# Designing a nanobody against a hemerythrin-like protein

The target is a hemerythrin-like domain-containing protein from Rhodobacterales, possibly just one domain of it: MDDLDLKTRSGLPEALRVLLQDYPREAWEADPGFSGLVQFWLERHMMFRRLTEAMQTDAEAEMDGRLDREAMAPRLARMGNMLIEQLHGHHQIEDHHYFPVLSGLDQRLTRGFEILDRDHHAMDGLLDRFARSANGVLQGQTETGPFRDELLSFSGMLERHLHDEEDLIVPVILRHGAGGLG

The starting binder is a nanobody (VHH): QVQLVESGGGLVQAGDSLRLSCAASGRTSSIYAMAWFRQAPGKEREFVAAINWKDGDTYYADSVRGRFTISKDNAKNTVNLRMNSLKSEDTAIYYCAAQVGPSYIIFPGHDFSGYWGQGTQVTVSS

Backbone model:
Amino acid sequence: MDDLDLKTRSGLPEALRVLLQDYPREAWEADPGFSGLVQFWLERHMMFRRLTEAMQTDAEAEMDGRLDREAMAPRLARMGNMLIEQLHGHHQIEDHHYFPVLSGLDQRLTRGFEILDRDHHAMDGLLDRFARSANGVLQGQTETGPFRDELLSFSGMLERHLHDEEDLIVPVILRHGAGGLG
Amino acid sequence: QVQLVESGGGLVQAGDSLRLSCAASGRTSSIYAMAWFRQAPGKEREFVAAINWKDGDTYYADSVRGRFTISKDNAKNTVNLRMNSLKSEDTAIYYCAAQVGPSYIIFPGHDFSGYWGQGTQVTVSS
């Protein structure tokens, strides 16, 4: 398994994070290049994190007897389908519009965009596995504990991807501008 | 584009069985899942049953589990709903729906985004 695969990596190599030294996360909001596009992008990423956190909270509450299965079911279906639809759509826009432009702006970072593209291809399988696990709970075929474990695994890989993506794309946009992005 | 046509509806007596069929045409190679929904007069549309097109996994609403069986015929691009032990509460317009992918669906979702048929009436009299 490749150390840079989504399932195993602990972060992007330092060589792919060179712009982060010039554009550290704590300075992003104050940067003159911090535009509506970057803010919108980061807000979408936070939405994905909040959805996984909310589903985890519900699963754990059900396991602890603090939430009925009947009360959890419609919430899990709603939040899970929202995550699947919105994340897929987000990656489609990135693959077809944003990443082709951004990958051409700094040759040192081209491999970073290749890693993120591989992540997006892997995400289809992860979303399928997540959905099947959720369906198992809702159909009474599996317990909530195994689903919670699957959700935690998915959430960890999603966080790895989102974090690395932010570290790569925000500094590129702050440095080179959002002008070529529609 | 996917077109869906339901058939098999009608008037039956409580306790009877009925088989609905839904034929998909057009760009059917991308179908991920097919489902049946129903809408009784004055009520919201509700999920009935679904089947994953790749692996054949089935999903049912609690109100029909054990009485209804969904099945598919990939060669004919059809999905069937066998409804046994029908009750007056099963009276509704039954809609076939298809999700085209790569989207994956968690059932029972009420927001099945995809293609819909025109519906077929099932009426169960006592």
């Amino acid at each position: 398994m490749d150390d840079l695969d989504l399932k195993t990596r602990s972060g992007l190599p330092e060589a792919l994070r060179v712009l982060l030294q010039d554009y550290p996360r704590e300075a992003w909001e104050a940067d003159p290049g911090f535009s509506g596009l970057v803010q919108f992008w980061l807000e979408r990423h936070m939405m994905f994190r909040r959805l996984t956190e909310a589903m985890q909270t519900d699963a754990e509450a059900e396991m602890d007897g603090r939430l009925d299965r009947e009360a959890m079911a419609p919430r899990l279906a709603r939040m899970g389908n929202m995550l699947i639809e919105q994340l897929h759509g987000h990656h489609q826009i990135e693959d077809h519009h944003y990443f082709p432009v951004l990958s051409g702006l700094d040759q040192r970072l081209t491999r970073g965009f290749e890693i993120l593209d591989r992540d997006h291809h892997a995400m289809d399988g992860l979303l399928d596995r997540f959905a099947r696990s959720a369906n198992g709970v809702l159909q009474g075929q599996t317990e909530t504990g195994p689903f919670r474990d699957e959700l935690l695994s998915f959430s960890g890989m999603l966080e790895r991807h989102l974090h690395d993506e932010e570290d790569l794309i925000v500094p590129v946009i702050l440095r080179h501008g959002a002008g070529g992005l529609g | 584009q996917v077109q869906l046509v339901e058939s098999g509806g009608g008037l039956v007596q409580a306790g009877d069985s009925l088989r609905l069929s839904c034929a998909a045409s057009g760009r059917t190679s991308s179908i991920y899942a097919m489902a049946w929904f129903r809408q009784a007069p004055g009520k919201e549309r509700e999920f009935v049953a679904a089947i994953n097109w790749k692996d054949g996994d089935t999903y049912y609403a609690d109100s029909v589990r054990g009485r209804f069986t969904i099945s598919k015929d990939n060669a004919k691009n059809t999905v069937n709903l066998r409804m046994n032990s029908l009750k007056s509460e099963d009276t509704a317009i039954y809609y076939c729906a298809a999700q085209v992918g790569p989207s994956y669906i968690i059932f029972p979702g009420h927001d099945f985004s995809g293609y819909w048929g025109q519906g077929t009436q099932v009426t169960v009299s006592s």

The site lies on the target's helices. It combines small or hydrophobic residues (L76, A77, G80, I84, L127, A131, A134, L138) with polar and charged ones (N81, E85, H88, D124, D128, R132, N135, Q139). The binder meets it with CDR3, CDR2 and the framework residues Y60 and R65. Residues are numbered sequentially along each chain, without an antibody numbering scheme.

Nothing here was measured: every structure and every effect on binding is a model's prediction. Each mutant is made from the best design so far and compared with it.

## 1. D55->R

The binder's D55, in CDR2, forms a salt bridge with the target's R132. With D55->R, is the binder predicted to become less sticky toward the target?

No, it is predicted to be about equally sticky, and the starting design stays. R55 forms a salt bridge with the target's D128 but also lies against the like-charged R132. The new attraction may roughly offset the lost bridge and the repulsion.

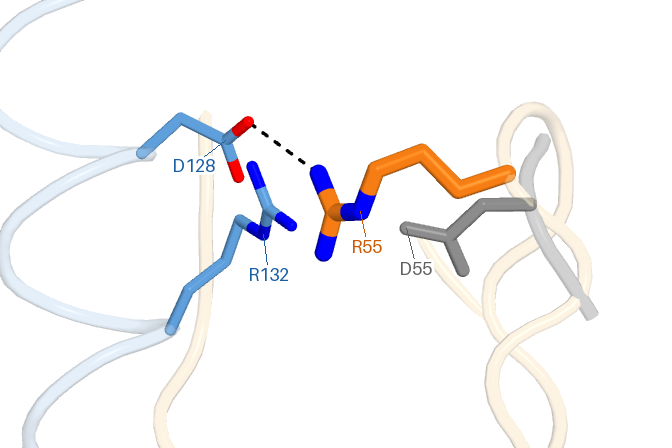
D55->R beside the target's D128 and R132, with the old side chain gray, the new one orange and target residues blue. Each close-up shows one of several predicted models, with close polar atoms joined by dashes; the description keeps to bonds found in a majority of the models.

## 2. P102->H

In the binder's CDR3, P102 rests against the target's H88. Would you expect P102->H to help the binder engage the target?

Yes, it should help, and this mutant becomes the best design so far. H102 keeps the H88 contact and adds a hydrogen bond to the target's E85. The gain plausibly comes from that bond, which proline's side chain cannot make.

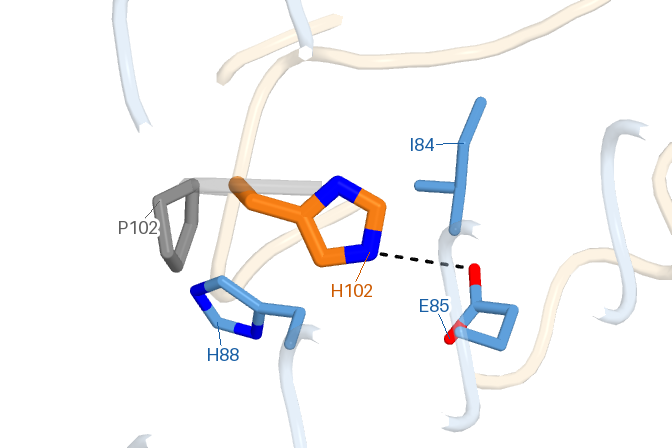
P102->H with the target's I84, E85 and H88.

## 3. Y104->Q

In the best design so far, CDR3's Y104 lies against the target's I84, H88, D124, L127 and D128 and hydrogen-bonds to D124. Is Y104->Q a weaker or stronger partner for the target?

Much weaker, by prediction, so Y104 stays. Q104 hydrogen-bonds to the target's D128 and, through its backbone, to N135, while the binder's H102 loses its bond to E85. Glutamine probably cannot replace the broad surface of the ring.

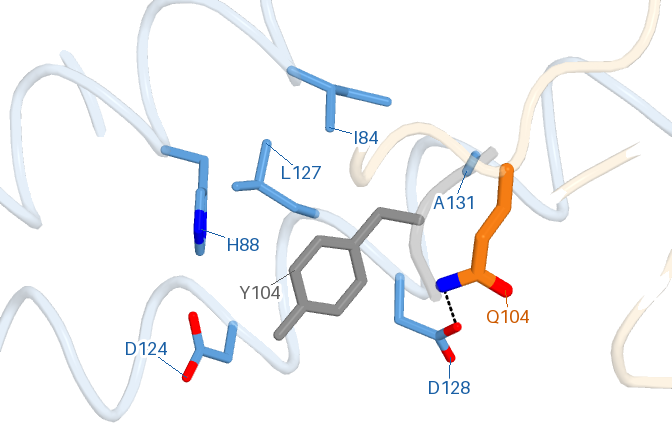
Y104->Q with the target's I84, H88, D124, L127, D128 and A131.

## 4. S103->I/Y104->F

The binder's S103 only grazes the target's D128, while Y104 spans the patch from I84 to D128 and bonds to D124. Does S103->I/Y104->F make the modelled binder less sticky?

Yes, far less sticky in the model, and both mutations are dropped. The binder repositions: I103 leans on D128, and F104 only brushes N81, A131 and N135. I105 gains contact with the target's G80, but I106 leaves A77 and G80, and H102 loses its E85 bond. The missing tyrosine hydroxyl could be responsible, but so could the bulkier residue at 103.

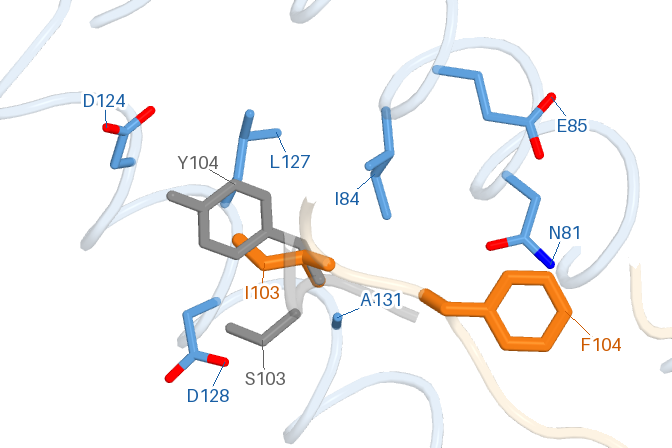
S103->I/Y104->F with the target's N81, I84, E85, D124, L127, D128 and A131.

## 5. Y104->S/I105->V

Next to Y104 and its bond to the target's D124, the binder's I105 makes a backbone hydrogen bond to N135. Would you expect Y104->S/I105->V to help engagement?

No, it should hinder engagement, and the pair is not kept. S104 hydrogen-bonds to the target's D128, V105 hardly reaches N135, and H102 loses both E85 and H88. Two smaller side chains may leave the loop poorly supported, though their effects cannot be separated.

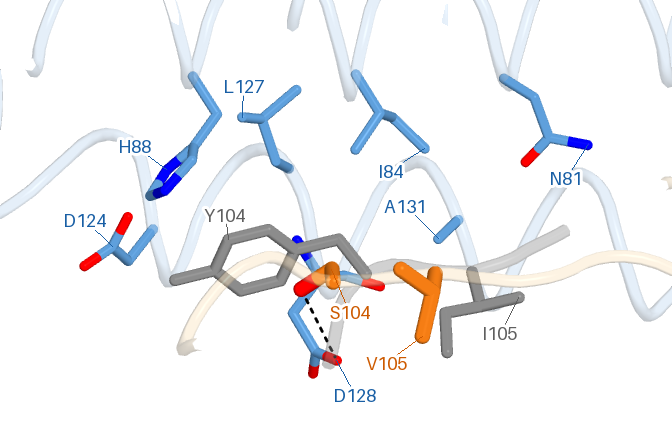
Y104->S/I105->V with the target's N81, I84, H88, D124, L127, D128 and A131.

## 6. Y59->I

The binder's Y59, in CDR2, sits against the target's N135 and Q139. Is Y59->I a weaker or stronger partner?

Weaker, the model suggests, so Y59 remains. I59 touches the same residues, so the contacts alone do not explain the loss. A flat aromatic ring may fit against these amide side chains better than a branched aliphatic group does.

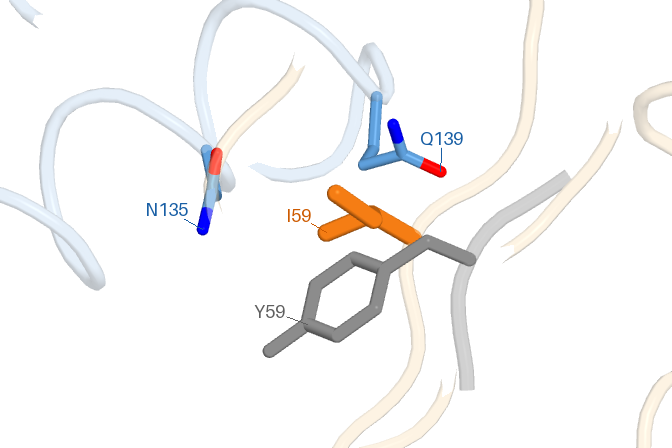
Y59->I with the target's N135 and Q139.

## 7. F107->Q

CDR3's F107 hydrogen-bonds to the target's N135 through its backbone. With F107->Q, is the binder predicted to become less sticky?

Yes, much less sticky by prediction, and F107 is retained. The binder settles differently, with Q107 against the target's A77 and L138. S103 now contacts and bonds to D128. Y104 moves onto E85, giving up I84 and its D124 bond, and H102 loses its E85 bond. Although glutamine has the same backbone, the phenyl ring may be what holds the loop in shape.

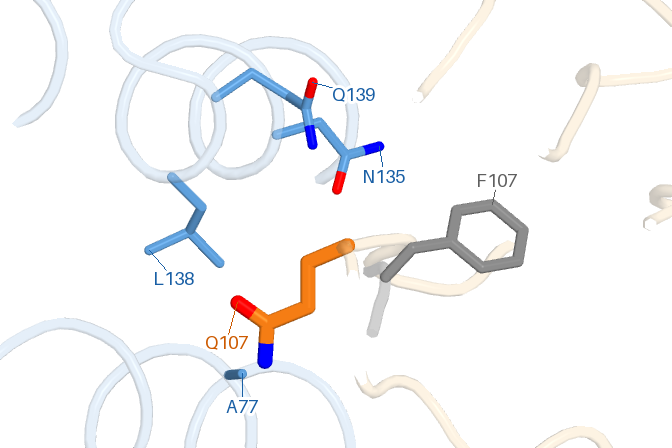
F107->Q with the target's A77, N135, L138 and Q139.

## 8. Y59->L

The binder's Y59 lies along the target's N135 and Q139, near the framework's hydrogen bonds to Q139. Would you expect Y59->L to help engagement?

No, it should hinder engagement severely, and it is discarded. L59 touches only Q139, and the binder's Y60 and R65 both lose their bonds to that residue. Like isoleucine, leucine seems a poor substitute for the aromatic ring.

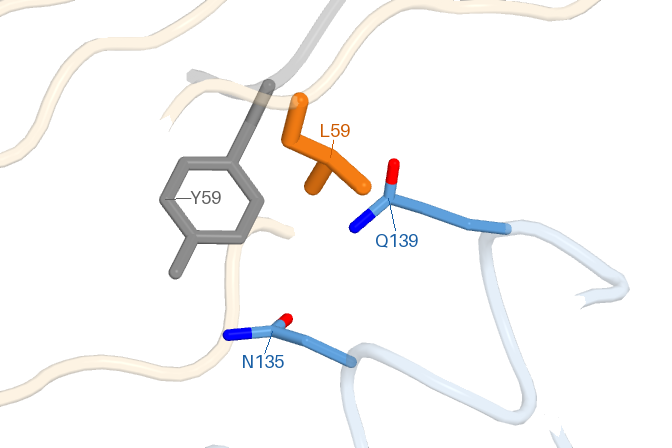
Y59->L with the target's N135 and Q139.

## 9. I106->G

CDR3's I106 nestles among the target's A77, G80, N81, I84, A131 and A134, with a backbone hydrogen bond to N81. Is I106->G a weaker or stronger partner?

Far weaker, according to the prediction, so I106 stays. The model cannot place this mutant reliably on the target. Glycine would leave a largely hydrophobic hollow empty and make the loop more flexible, both likely costs.

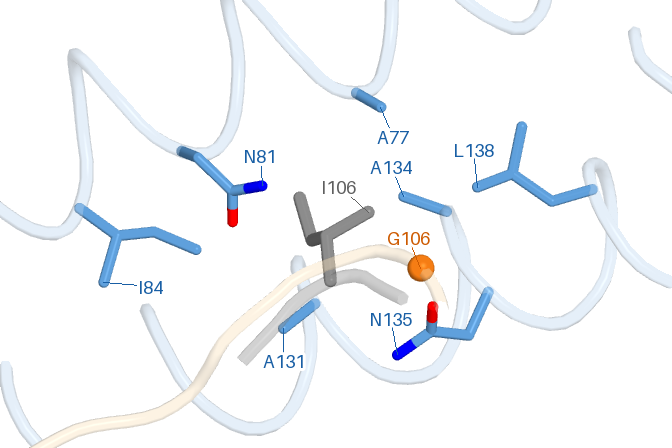
I106->G with the target's A77, N81, I84, A131, A134, N135 and L138.

## 10. Y104->W/G109->D

The binder's Y104 covers the target's I84 and L127 and bonds to D124, while G109, also in CDR3, skims A77 and N81. Does Y104->W/G109->D make the modelled binder less sticky?

Yes, less sticky in the model, and neither mutation is carried forward. The binder changes position. W104 makes a backbone bond to N135, and D109 has no lasting contact. H102 gains packing against I84 and E85, and I105 against A77, but I105 loses its N135 bond and Y60 and R65 lose theirs to Q139. Either the larger ring or the added charge could be the cause.

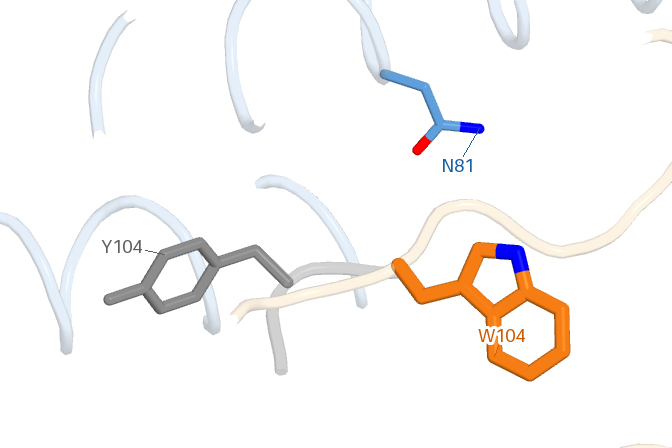
Y104->W near the target's N81, with the old binder laid onto the new pose.

## 11. Y104->E

The binder's Y104 touches the target's I84, H88 and L127 as well as the acidic D124 and D128. Would you expect Y104->E to help engagement?

No, it should hinder engagement greatly, and it is set aside. No trustworthy binding position emerges. Glutamate removes the ring and would bring a negative charge close to the target's aspartates, where it is probably repelled.

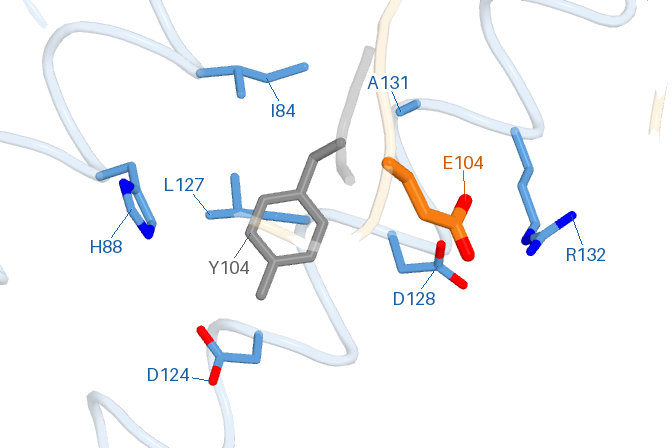
Y104->E laid onto the earlier design's pose, with the target's I84, H88, D124, L127, D128, A131 and R132.

## 12. F107->Q/H110->G

The binder's F107 makes a backbone bond to the target's N135, and H110, further along CDR3, rests on N81 and E85. Is F107->Q/H110->G a weaker or stronger partner?

Much weaker, the model indicates, and both original residues stay. The arrangement of the complex becomes uncertain. F107->Q was already very costly alone, so this result says little about glycine at 110.

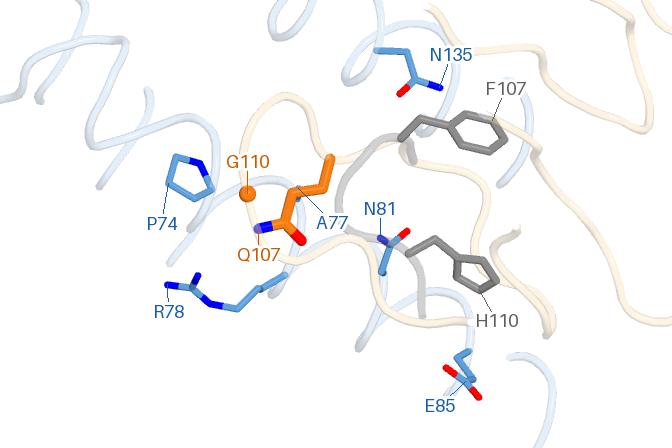
F107->Q/H110->G with the target's P74, A77, R78, N81, E85 and N135.

## 13. I106->V

The binder's I106 fills the hollow lined by the target's A77, G80, N81, I84, A131 and A134. With I106->V, is the binder predicted to become less sticky?

Yes, it is predicted to be far less sticky, so valine is not adopted. V106 makes only glancing contact with N135 and L138, and the bonds from H102 to E85 and from Y104 to D124 disappear. Just one carbon smaller, valine may be too short to seat the loop.

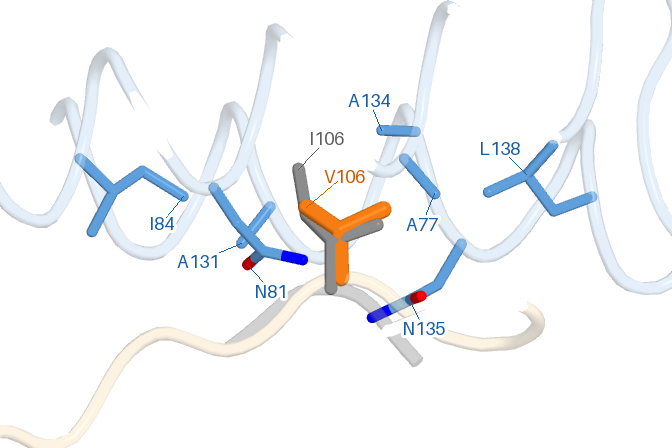
I106->V with the target's A77, N81, I84, A131, A134, N135 and L138.

## 14. H110->L

The binder's H110 lies against the target's N81 and E85. Would you expect H110->L to help engagement?

No, it should hinder engagement, and H110 is kept. L110 retains N81 but loses E85, although the binder's P108 gains contact with L138. A polar histidine probably suits this amide and carboxylate better than a purely hydrophobic side chain.

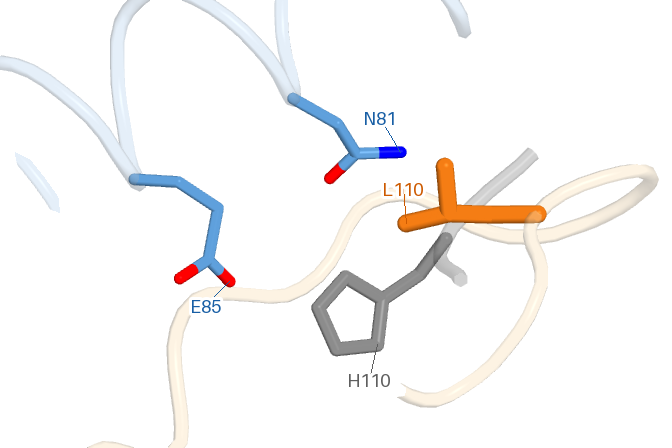
H110->L with the target's N81 and E85.

## 15. G109->A

The binder's G109 makes light contact with the target's A77 and N81. Is G109->A a weaker or stronger partner?

Stronger, by prediction, and it becomes the best design so far, carrying H102 with it. A109 only grazes N81, so new contacts do not account for the gain. Alanine restricts the backbone more than glycine and may steady CDR3 in its bound shape.

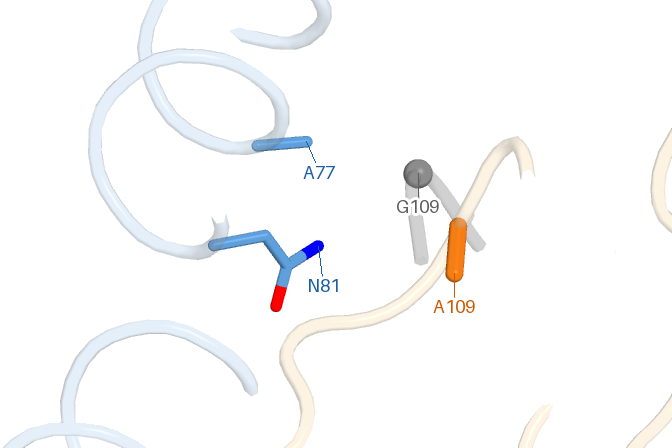
G109->A with the target's A77 and N81.

## 16. I106->T

The binder's I106 now contacts the target's A77, G80, I84, F130, A131 and A134, and its backbone still bonds to N81. Does I106->T make the modelled binder less sticky?

Yes, far less sticky in the model, and the mutation is dropped. The model finds no dependable placement for it. Threonine is about as short as valine and would also put a hydroxyl in mostly nonpolar surroundings, probably a poor fit on both counts.

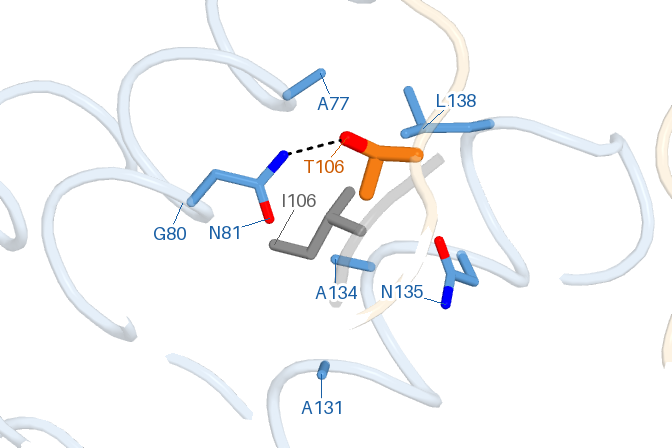
I106->T with the target's A77, G80, N81, A131, A134, N135 and L138.

## 17. A33->V/I106->L

The binder's A33, in CDR1, has no consistent contact with the target, while I106 occupies the hollow between the target's G80 and A134. Would you expect A33->V/I106->L to help engagement?

Yes, it should help, and both mutations join the best design so far. V33 also stays clear of the target. L106 keeps the backbone bond to N81 and most of the packing, losing F130 but adding N81 and L138. The binder's F107 gains a backbone bond to Q139. Leucine keeps isoleucine's bulk and branches further out, which may suit the hollow, but V33 could contribute indirectly, and neither mutation is tested alone.

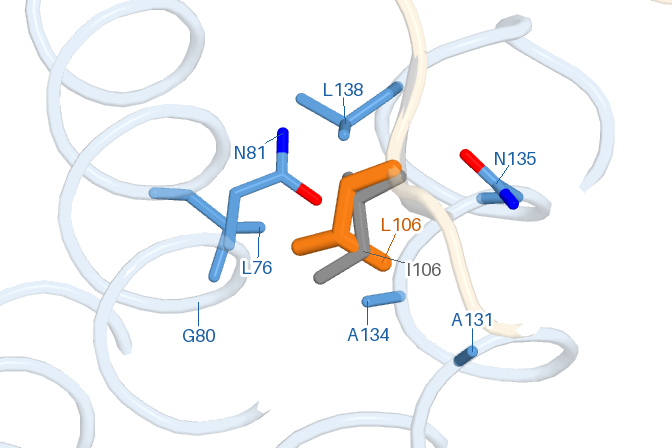
I106->L with the target's L76, G80, N81, A131, A134, N135 and L138.

## 18. Y59->L

In this updated design, the binder's Y59 still rests on the target's N135 and Q139. Is Y59->L a weaker or stronger partner here?

Far weaker, the model again predicts, so Y59 stays. This time L59 keeps both contacts, leaving the size of the loss unexplained. All the substitutions here point toward a preference for tyrosine over aliphatic side chains.

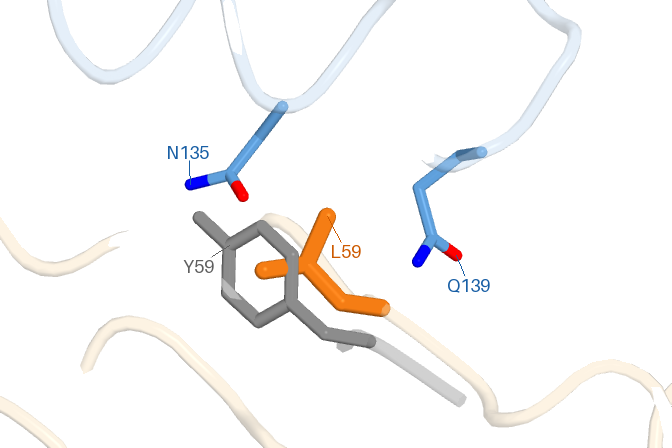
Y59->L with the target's N135 and Q139.

## The final design

The best design overall is mutant 17, which carries A33->V/P102->H/I106->L/G109->A. It is predicted to bind far better than the start, and its interface is modelled with confidence.

Its sequence is: QVQLVESGGGLVQAGDSLRLSCAASGRTSSIYVMAWFRQAPGKEREFVAAINWKDGDTYYADSVRGRFTISKDNAKNTVNLRMNSLKSEDTAIYYCAAQVGHSYILFPAHDFSGYWGQGTQVTVSS

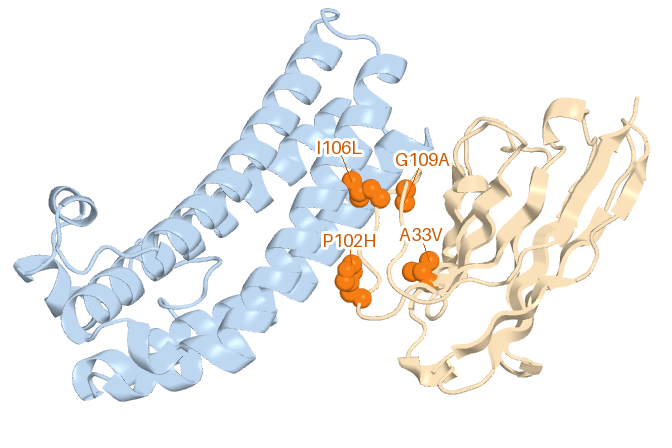
The whole final complex, with the target pale blue, the binder pale orange and side chains that differ from the start as orange spheres.

## What this target wants from a binder

The predictions favor an interface led by CDR3. Binder position 106 needs a full-sized hydrophobic side chain, leucine or isoleucine, in the hollow around the target's A77, G80, I84, A131 and A134. Position 104 favors tyrosine, which combines packing on I84 and L127 with a hydrogen bond to D124. Phenylalanine at 107 appears to support the loop, whose backbone bonds to N81, N135 and Q139. Histidine suits both 102 and 110, near the target's E85, and alanine is preferred to glycine at 109.

Outside CDR3, the predictions favor tyrosine at 59, against the target's N135 and Q139, with the binder's Y60 and R65 bonding to Q139. D55 and D57 pair with the target's R132, though arginine at 55 does about as well.

The predictions argue against short or polar side chains at 106, glutamine or glutamate at 104, glutamine at 107, leucine at 110, and isoleucine or leucine at 59.